# Editing a minibinder against a GreA/GreB family elongation factor

The target is a GreA/GreB family elongation factor from Betaproteobacteria.

Target sequence: MFDLHDVVLSTRDAAALSALVTDWPARDASEQAAADLLADALSGARVVSDRTVATDVVALGATVTYEELPAGRRRTVTVVHPARADASRARVSVFSPVARTLLGRRGGACVPATLPDRDIRELRIVSVERHGGGHDA

Starting binder: MSFREVFDELIELFFREGSGNPEARELARRAFREARKAYRFAREARTPEERRRAAELLREEEEVLRALERRIREILRERQ

Co-folded model of the target and the binder:
Amino acid sequence: MFDLHDVVLSTRDAAALSALVTDWPARDASEQAAADLLADALSGARVVSDRTVATDVVALGATVTYEELPAGRRRTVTVVHPARADASRARVSVFSPVARTLLGRRGGACVPATLPDRDIRELRIVSVERHGGGHDA
Amino acid sequence: MSFREVFDELIELFFREGSGNPEARELARRAFREARKAYRFAREARTPEERRRAAELLREEEEVLRALERRIREILRERQ
Repeated sequence: MFDLHDVVLSTRDAAALSALVTDWPARDASEQAAADLLADALSGARVVSDRTVATDVVALGATVTYEELPAGRRRTVTVVHPARADASRARVSVFSPVARTLLGRRGGACVPATLPDRDIRELRIVSVERHGGGHDA
Repeated sequence: MSFREVFDELIELFFREGSGNPEARELARRAFREARKAYRFAREARTPEERRRAAELLREEEEVLRALERRIREILRERQ
């Protein structure tokens, strides 16, 4: 049942995430579970060439504006490597529940969410801004 | 390192040719679990005895990965 989402990643993004889920030392059971979930998502993702991947796909380094449904509140975050997470700069770890929910999805997608805030039932992706360049996400 | 090399080859093959195949997906999921186990063992070994034990486990885990890779290649050949 874990393979029901239409998740798309570039070859580069899939490789980076694969290295992360294998190399990152989980500090507690929560991070272990997050890494397991991300690894499961990678096994079900469709992987395409870097030239073919749509520019509005959520990946490491992407800045995503989304709505928390049903309330409709908008949030903007940047999905980053766990070592670069910084709540004051709206940088969320790719292991976070929000990032895991959005990863590999395109602008316009409405995705069921399992978040700590149980009032949030879905996330609707309003826009995705991918950052090019050599710096890590 | 031969463990990392085997894992990277397996995952590259999977992403390139196997991501649309349910059986290959299951094998890739197992490969992720085995690699995560192996890296945890290696990272946590501190004493010489623990490092020797970790090396033995890494060799065992490498063999598991090689078997998974062979199985994925067989599946992909059968489906061409």

All structures here are computed rather than measured, so read every effect on binding as a prediction.

## 1. Arg4→Ala

Problem: What is the expected binding outcome of Arg4→Ala in the starting binder?

Solution: Probably diminished binding. Arg4, in the binder's first helix, forms a salt bridge with the target's Asp23. Alanine has neither the charge nor the reach for that, which may be why the mutant finds no reliable placement. The starting design remains the current lead.

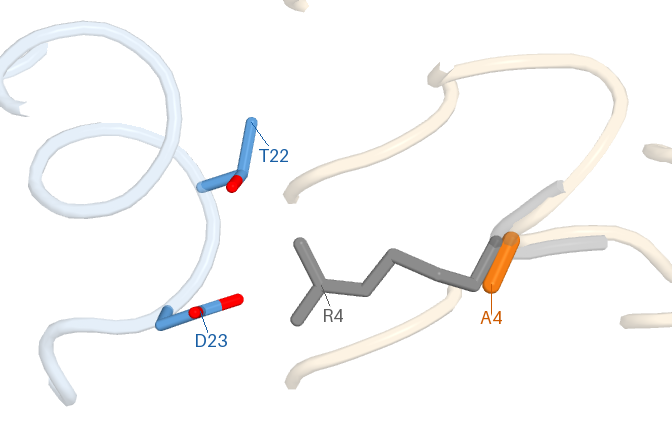
Arg4→Ala laid onto the earlier pose near Thr22 and Asp23, with the old side chain gray, the new one orange and target residues blue. The close-ups each come from a single predicted structure, whose polar contacts are dashed; a bond that most other predictions lack is treated as absent in the text.

## 2. Phe7→Ser

Problem: Is Phe7→Ser predicted to harm or help the complex?

Solution: Harm it. Phe7, about a turn further along the first helix, rests against the target's Thr22. Small, polar serine probably cannot replace the ring's nonpolar surface, and the mutant's pose is uncertain. Phe7 stays.

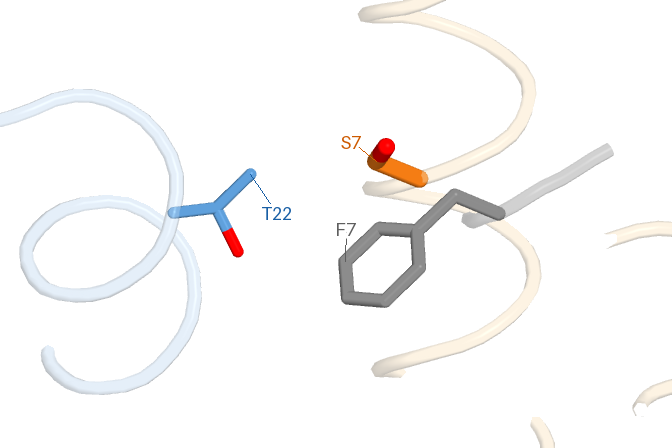
Phe7→Ser beside the target's Thr22.

## 3. Ile11→Val

Problem: Relative to the current lead, is Ile11→Val modelled as a tighter or a looser binder?

Solution: Looser. Ile11, in the first helix, only grazes the target's Ser18, yet with valine no convincing complex forms. So light a contact explains little, though the shorter side chain may leave a gap. The edit is dropped.

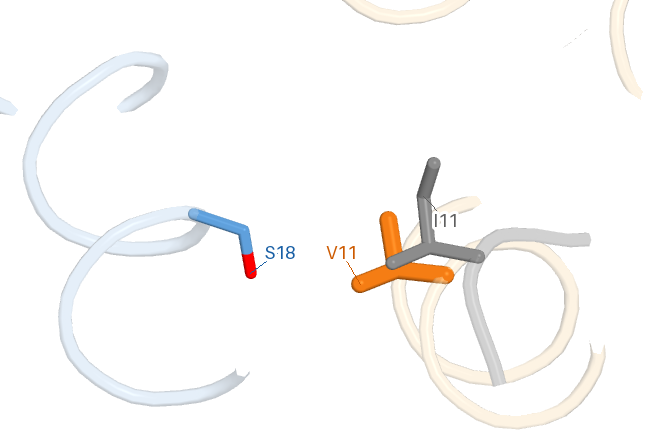
Ile11→Val beside the target's Ser18.

## 4. Ala35→Leu

Problem: What should we expect from Ala35→Leu in the binder's second helix?

Solution: Probably weaker binding. The binder's Ala35 just brushes the target's Thr22, and the leucine mutant has no dependable pose. There may be too little room here for a larger side chain, so alanine stays.

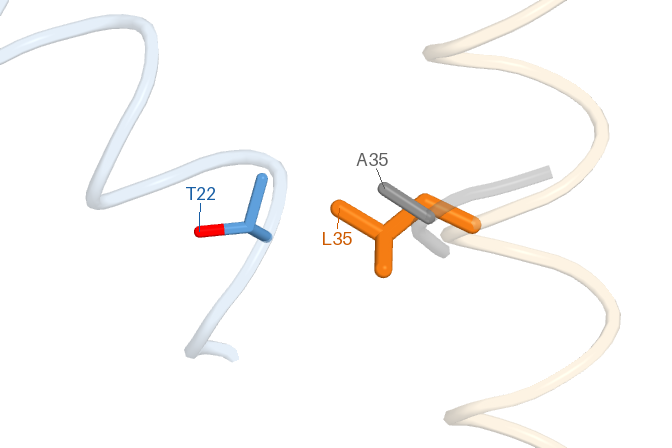
Ala35→Leu near the target's Thr22.

## 5. Ala35→Pro

Problem: Is Ala35→Pro likely to be harmful or helpful?

Solution: Harmful, by prediction. Alanine's light touch on the target's Thr22 again gives way to an uncertain placement. Proline lacks the backbone NH that a helix uses for hydrogen bonding, so it may distort the second helix. The current lead stands.

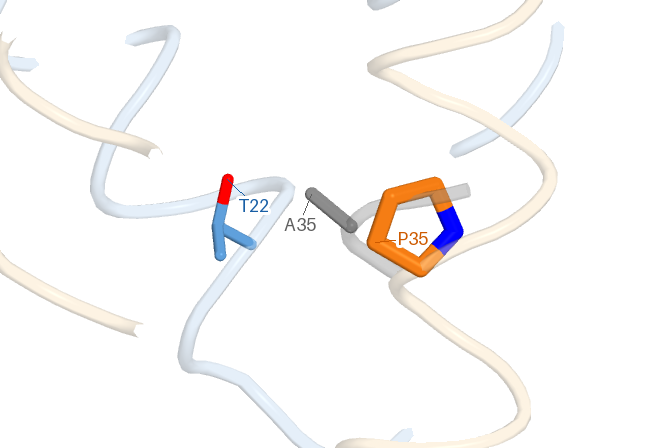
Ala35→Pro near the target's Thr22.

## 6. Phe15→Leu

Problem: Is the Phe15→Leu mutant predicted to bind more tightly or more loosely?

Solution: More loosely. Phe15, late in the first helix, lies against the target's helical Ala14 and Ser18 and against Val47 on a strand. Leucine is also hydrophobic, but perhaps too small to span this patch. The mutant does not dock reliably and is set aside.

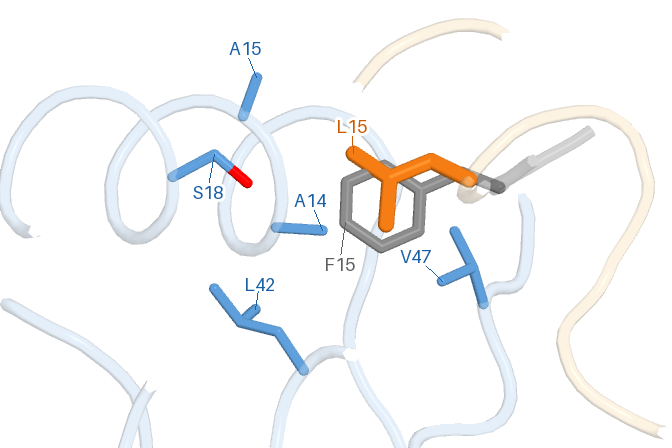
Phe15→Leu among the target's Ala14, Ala15, Ser18, Leu42 and Val47.

## 7. Phe15→Met

Problem: What is the expected outcome of Phe15→Met?

Solution: Probably reduced binding. Methionine is long and flexible, but it yields no trustworthy pose either. Together, the two substitutions suggest that the target's Ala14, Ser18 and Val47 suit a broad, flat ring, and that hydrophobicity alone is not enough. Phe15 stays.

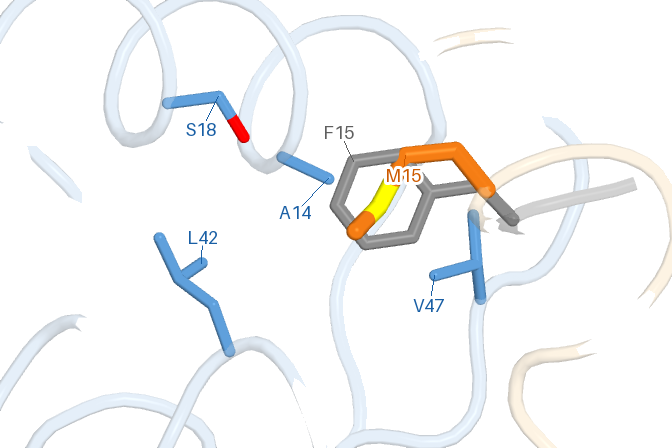
Phe15→Met among the target's Ala14, Ser18, Leu42 and Val47.

## 8. Ile11→Leu

Problem: Does Ile11→Leu harm or help the modelled complex?

Solution: Neither; it is roughly neutral. Leucine skims the target's Ser18 just as isoleucine does. These side chains are the same size and valine is smaller, so volume may matter more here than the exact branching. The current lead keeps Ile11.

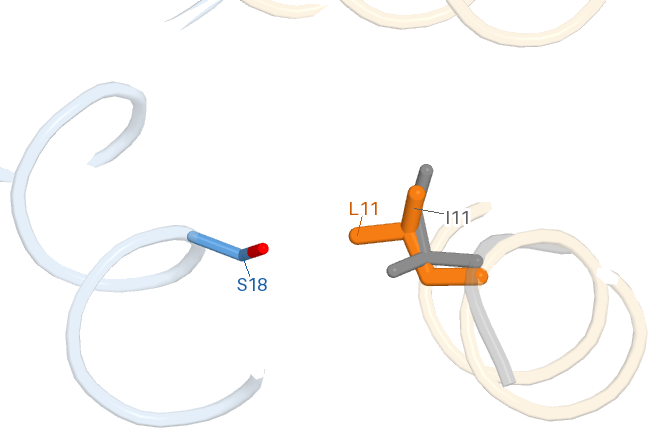
Ile11→Leu beside the target's Ser18.

## 9. Phe14→Asn

Problem: Is Phe14→Asn expected to be a tighter or a looser binder than the current lead?

Solution: Looser. Phe14, in the first helix, leans on the target's Ser43, near the end of a target helix. Asparagine offers a short polar amide in place of a wide ring, and the lost packing may explain why the mutant's position is unresolved. Phe14 stays.

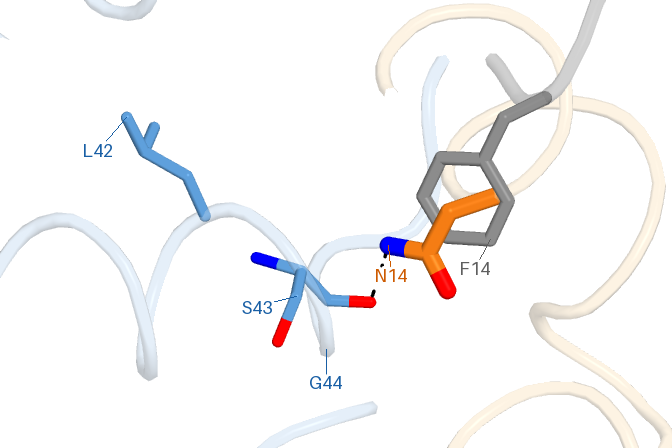
Phe14→Asn near the target's Leu42, Ser43 and Gly44.

## 10. Arg36→Ser

Problem: What is Arg36→Ser expected to do to binding?

Solution: Probably diminish it. From the second helix, the binder's Arg36 hydrogen-bonds to the backbone of the target's Val21, lies along its Ala35 and Asp36, and forms a salt bridge with that aspartate. Serine is uncharged and likely too short to reach these partners. No reliable pose emerges, and the edit is dropped.

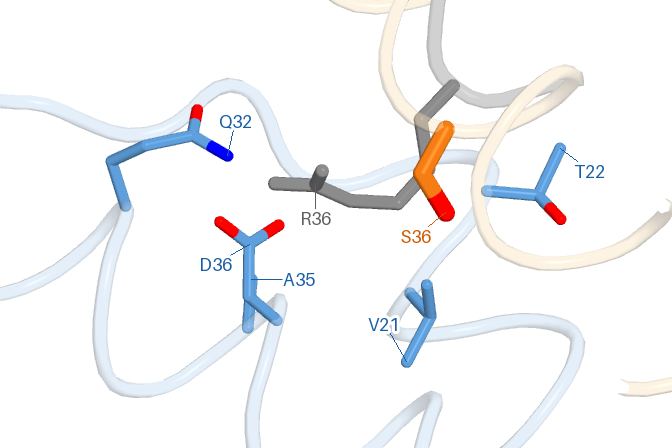
Arg36→Ser with the target's Val21, Thr22, Gln32, Ala35 and Asp36.

## 11. Arg36→Ala

Problem: Is Arg36→Ala harmful or helpful in the prediction?

Solution: Harmful. Alanine suits a helix well, but its methyl group cannot bond to the target's Val21 backbone or Asp36. This mutant is also hard to place, which points to the loss of arginine's contacts more than to any quirk of serine. Arg36 stays.

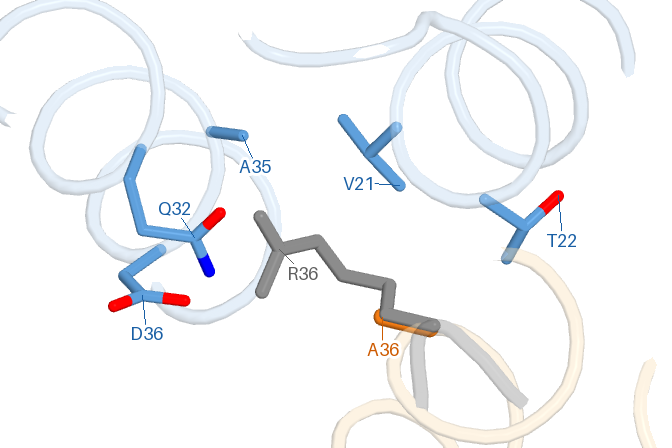
Arg36→Ala laid onto the earlier pose, with the target's Val21, Thr22, Gln32, Ala35 and Asp36.

## 12. Arg30→Asn

Problem: Is the Arg30→Asn mutant predicted to be a tighter or a looser binder?

Solution: Much tighter. Neither arginine nor asparagine at this second-helix position makes lasting contact with the target, but the interface changes elsewhere. The binder's Arg36 gains hydrogen bonds to the target's Ser18 and Thr22 and settles against Ala39, while the binder's Phe32 loses its packing with Ser18, Val21 and Ala39.

The benefit may come from this new arrangement, though the contacts do not show how the edit brings it about. The mutant becomes the current lead.

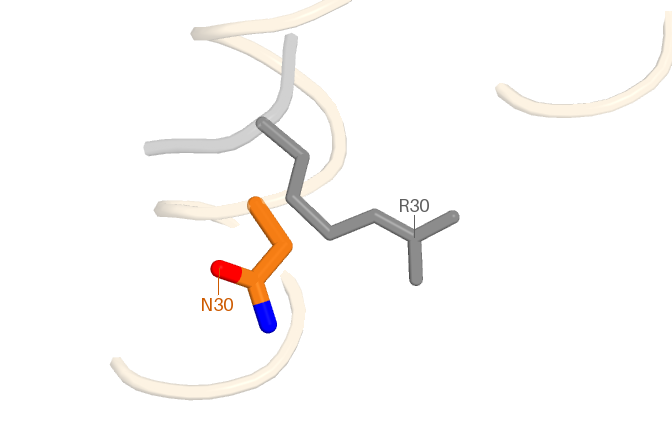
Arg30→Asn, with no target residue close enough to be drawn.

## 13. Tyr39→Leu

Problem: What is the expected binding outcome of Tyr39→Leu?

Solution: Probably improved binding. Tyr39, in the second helix, presses against the target's Thr22, whereas leucine only brushes it. The binder's Arg43 also loses a hydrogen bond to the backbone of the target's Asp23. These losses do not explain the gain, although leucine's strong preference for helices may contribute. The current lead now carries Asn30 and Leu39.

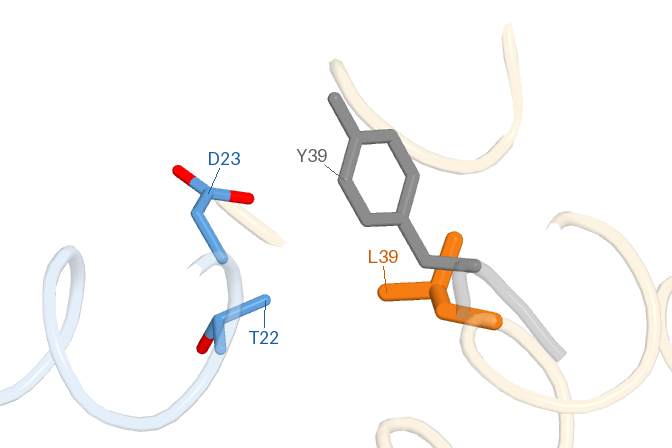
Tyr39→Leu near the target's Thr22 and Asp23.

## 14. Phe7→Leu

Problem: Is Phe7→Leu predicted to be harmful or helpful?

Solution: Very harmful. In the current lead, Phe7 makes only glancing contact with the target's Thr22, yet the leucine mutant has no dependable pose. Since serine also fares poorly, the ring's size or shape seems to matter, perhaps by supporting the binder's own helices. Phe7 stays.

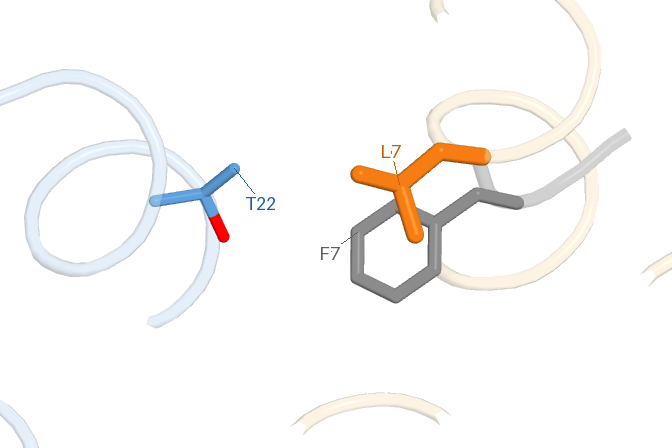
Phe7→Leu beside the target's Thr22.

## 15. Arg36→Tyr

Problem: Is Arg36→Tyr modelled as tighter or looser than the current lead?

Solution: Far looser. The binder's Arg36 now hydrogen-bonds to the target's Ser18 and Thr22 and lies against Val21, Thr22 and Ala39. Tyrosine still meets Val21 and Ala39, but it leans on the target's Asp36 and hydrogen-bonds to that residue and Gln32 instead.

The binder shifts. Its Leu39 and Arg43 gain packing with the target's Thr22 and Pro25, respectively, while its Phe14, Arg25 and Arg29 lose theirs with Ser43, Gly44 and Asp40. The rigid ring seems to make new contacts at the expense of the wider fit, and the edit is dropped.

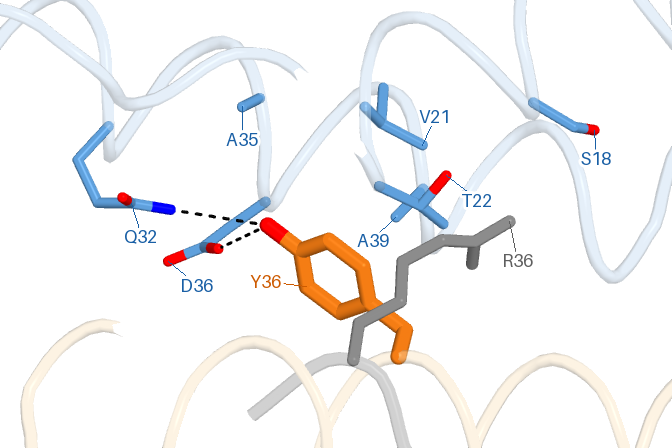
Arg36→Tyr among the target's Ser18, Val21, Thr22, Gln32, Ala35, Asp36 and Ala39.

## 16. Arg4→Lys

Problem: What should we expect from Arg4→Lys?

Solution: Probably unchanged binding. Lysine preserves the salt bridge to the target's Asp23. Given the alanine result, this suggests that a long, positively charged side chain is what counts here. With nothing gained, the current lead keeps Arg4.

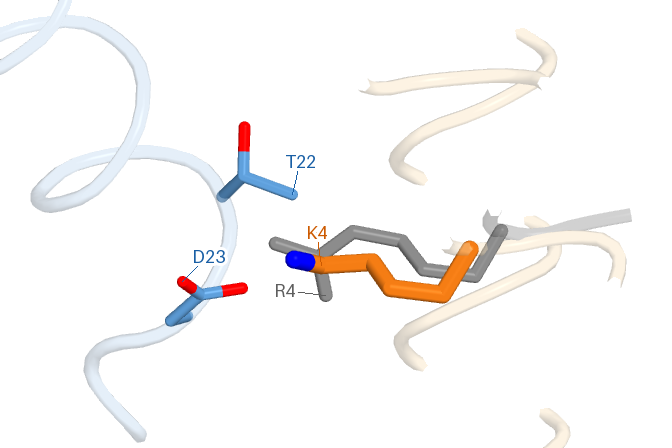
Arg4→Lys near the target's Thr22 and Asp23.

## 17. Arg36→Lys

Problem: Is Arg36→Lys expected to harm or help the complex?

Solution: Harm it greatly. Lysine keeps the positive charge, but the mutant cannot be placed with any certainty. Arginine's flat guanidinium group donates hydrogen bonds over a wider span, here to the target's Ser18 and Thr22. That geometry is probably what lysine lacks, as do serine, alanine and tyrosine. Arg36 stays.

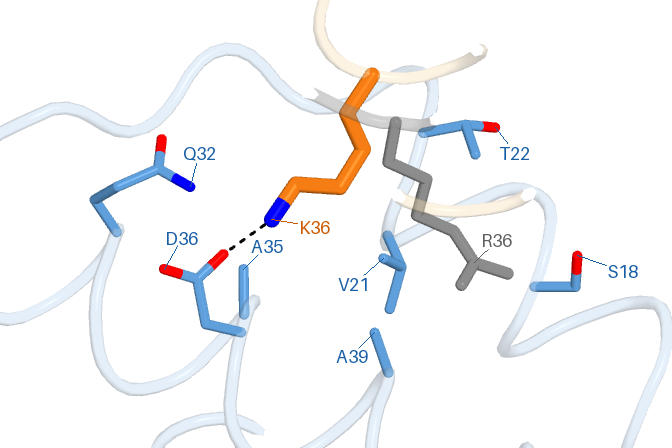
Arg36→Lys among the target's Ser18, Val21, Thr22, Gln32, Ala35, Asp36 and Ala39.

## 18. Leu10→Ala

Problem: Is the Leu10→Ala mutant predicted to bind more tightly or more loosely?

Solution: More tightly. Neither side chain at this first-helix position stays in touch with the target, and the binder's Arg43 loses a hydrogen bond to the backbone of the target's Thr22. The contacts leave the gain unexplained; perhaps the smaller residue lets the binder's helices settle differently. Ala10 joins Asn30 and Leu39 in the current lead.

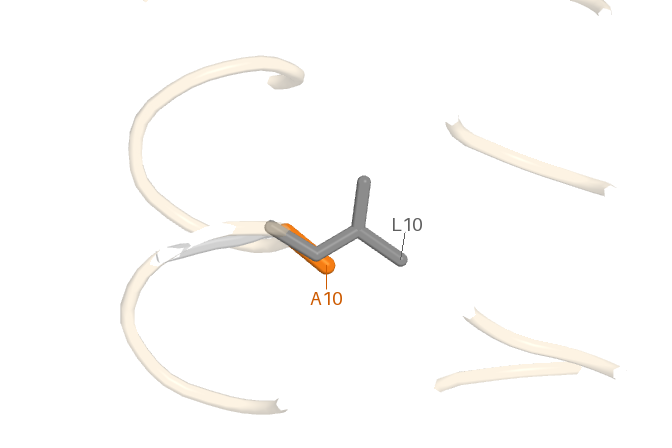
Leu10→Ala, with no target residue near enough to be drawn.

## 19. Ser19→Gly

Problem: What is the expected binding outcome of Ser19→Gly?

Solution: Probably much weaker binding. Ser19, in the loop after the first helix, sits against Arg46 and Val47 on a target strand and hydrogen-bonds to the Val47 backbone. Glycine keeps no stable contact with the target. Losing the side chain, and perhaps loosening the loop, likely releases this anchor. Ser19 stays.

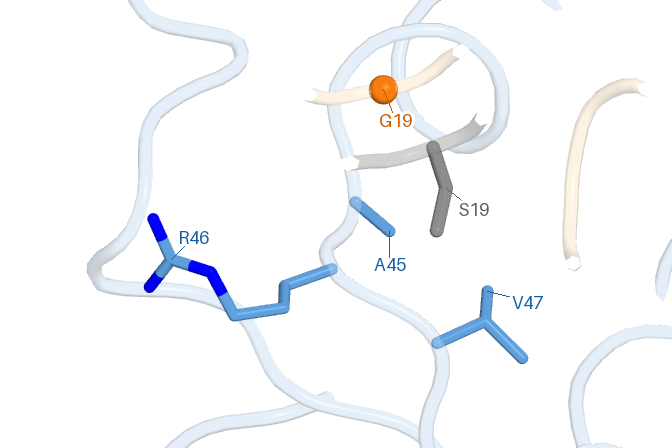
Ser19→Gly beside the target's Ala45, Arg46 and Val47.

## The final design

The best design overall carries Leu10→Ala, Arg30→Asn and Tyr39→Leu. It is predicted to bind far better than the start, with a confidently modelled interface.

Final sequence: MSFREVFDEAIELFFREGSGNPEARELARNAFREARKALRFAREARTPEERRRAAELLREEEEVLRALERRIREILRERQ

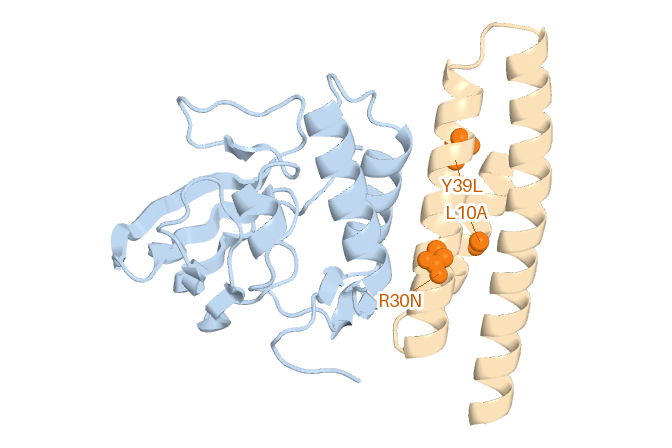
The whole final complex, with the target pale blue, the binder pale orange and the side chains that differ from the start as orange spheres.

## What this target wants from a binder

The predictions favor arginine at binder position 36, where it hydrogen-bonds to the target's Ser18 and Thr22 and lies against Val21, Thr22 and Ala39. They also favor phenylalanine at binder positions 7, 14 and 15, which meet the target's Thr22, its Ser43 and its Ala14–Ser18–Val47 patch, respectively. Serine at binder position 19 holds the loop against the target's strand.

Positive side chains complement the target's aspartates. Either arginine or lysine serves at binder position 4, opposite Asp23. In the final model, the binder's Arg33 pairs with the target's Asp40, and its Arg40 pairs with Asp36 beside Gln32. The binder's Arg25 meets the target's Gly44, and its Arg29 meets Asp40 and Ser43, though none of these four arginines is tested by an edit.

Positions with little or no target contact matter too. In the binder, the models prefer isoleucine or leucine at 11, alanine at 10 and 35, asparagine at 30 and leucine at 39. They argue against replacing Arg36, even with lysine, or trading the rings at 7, 14 and 15 for smaller side chains. They also disfavor removing the charge at 4, shortening 11, putting leucine or proline at 35, and using glycine at 19.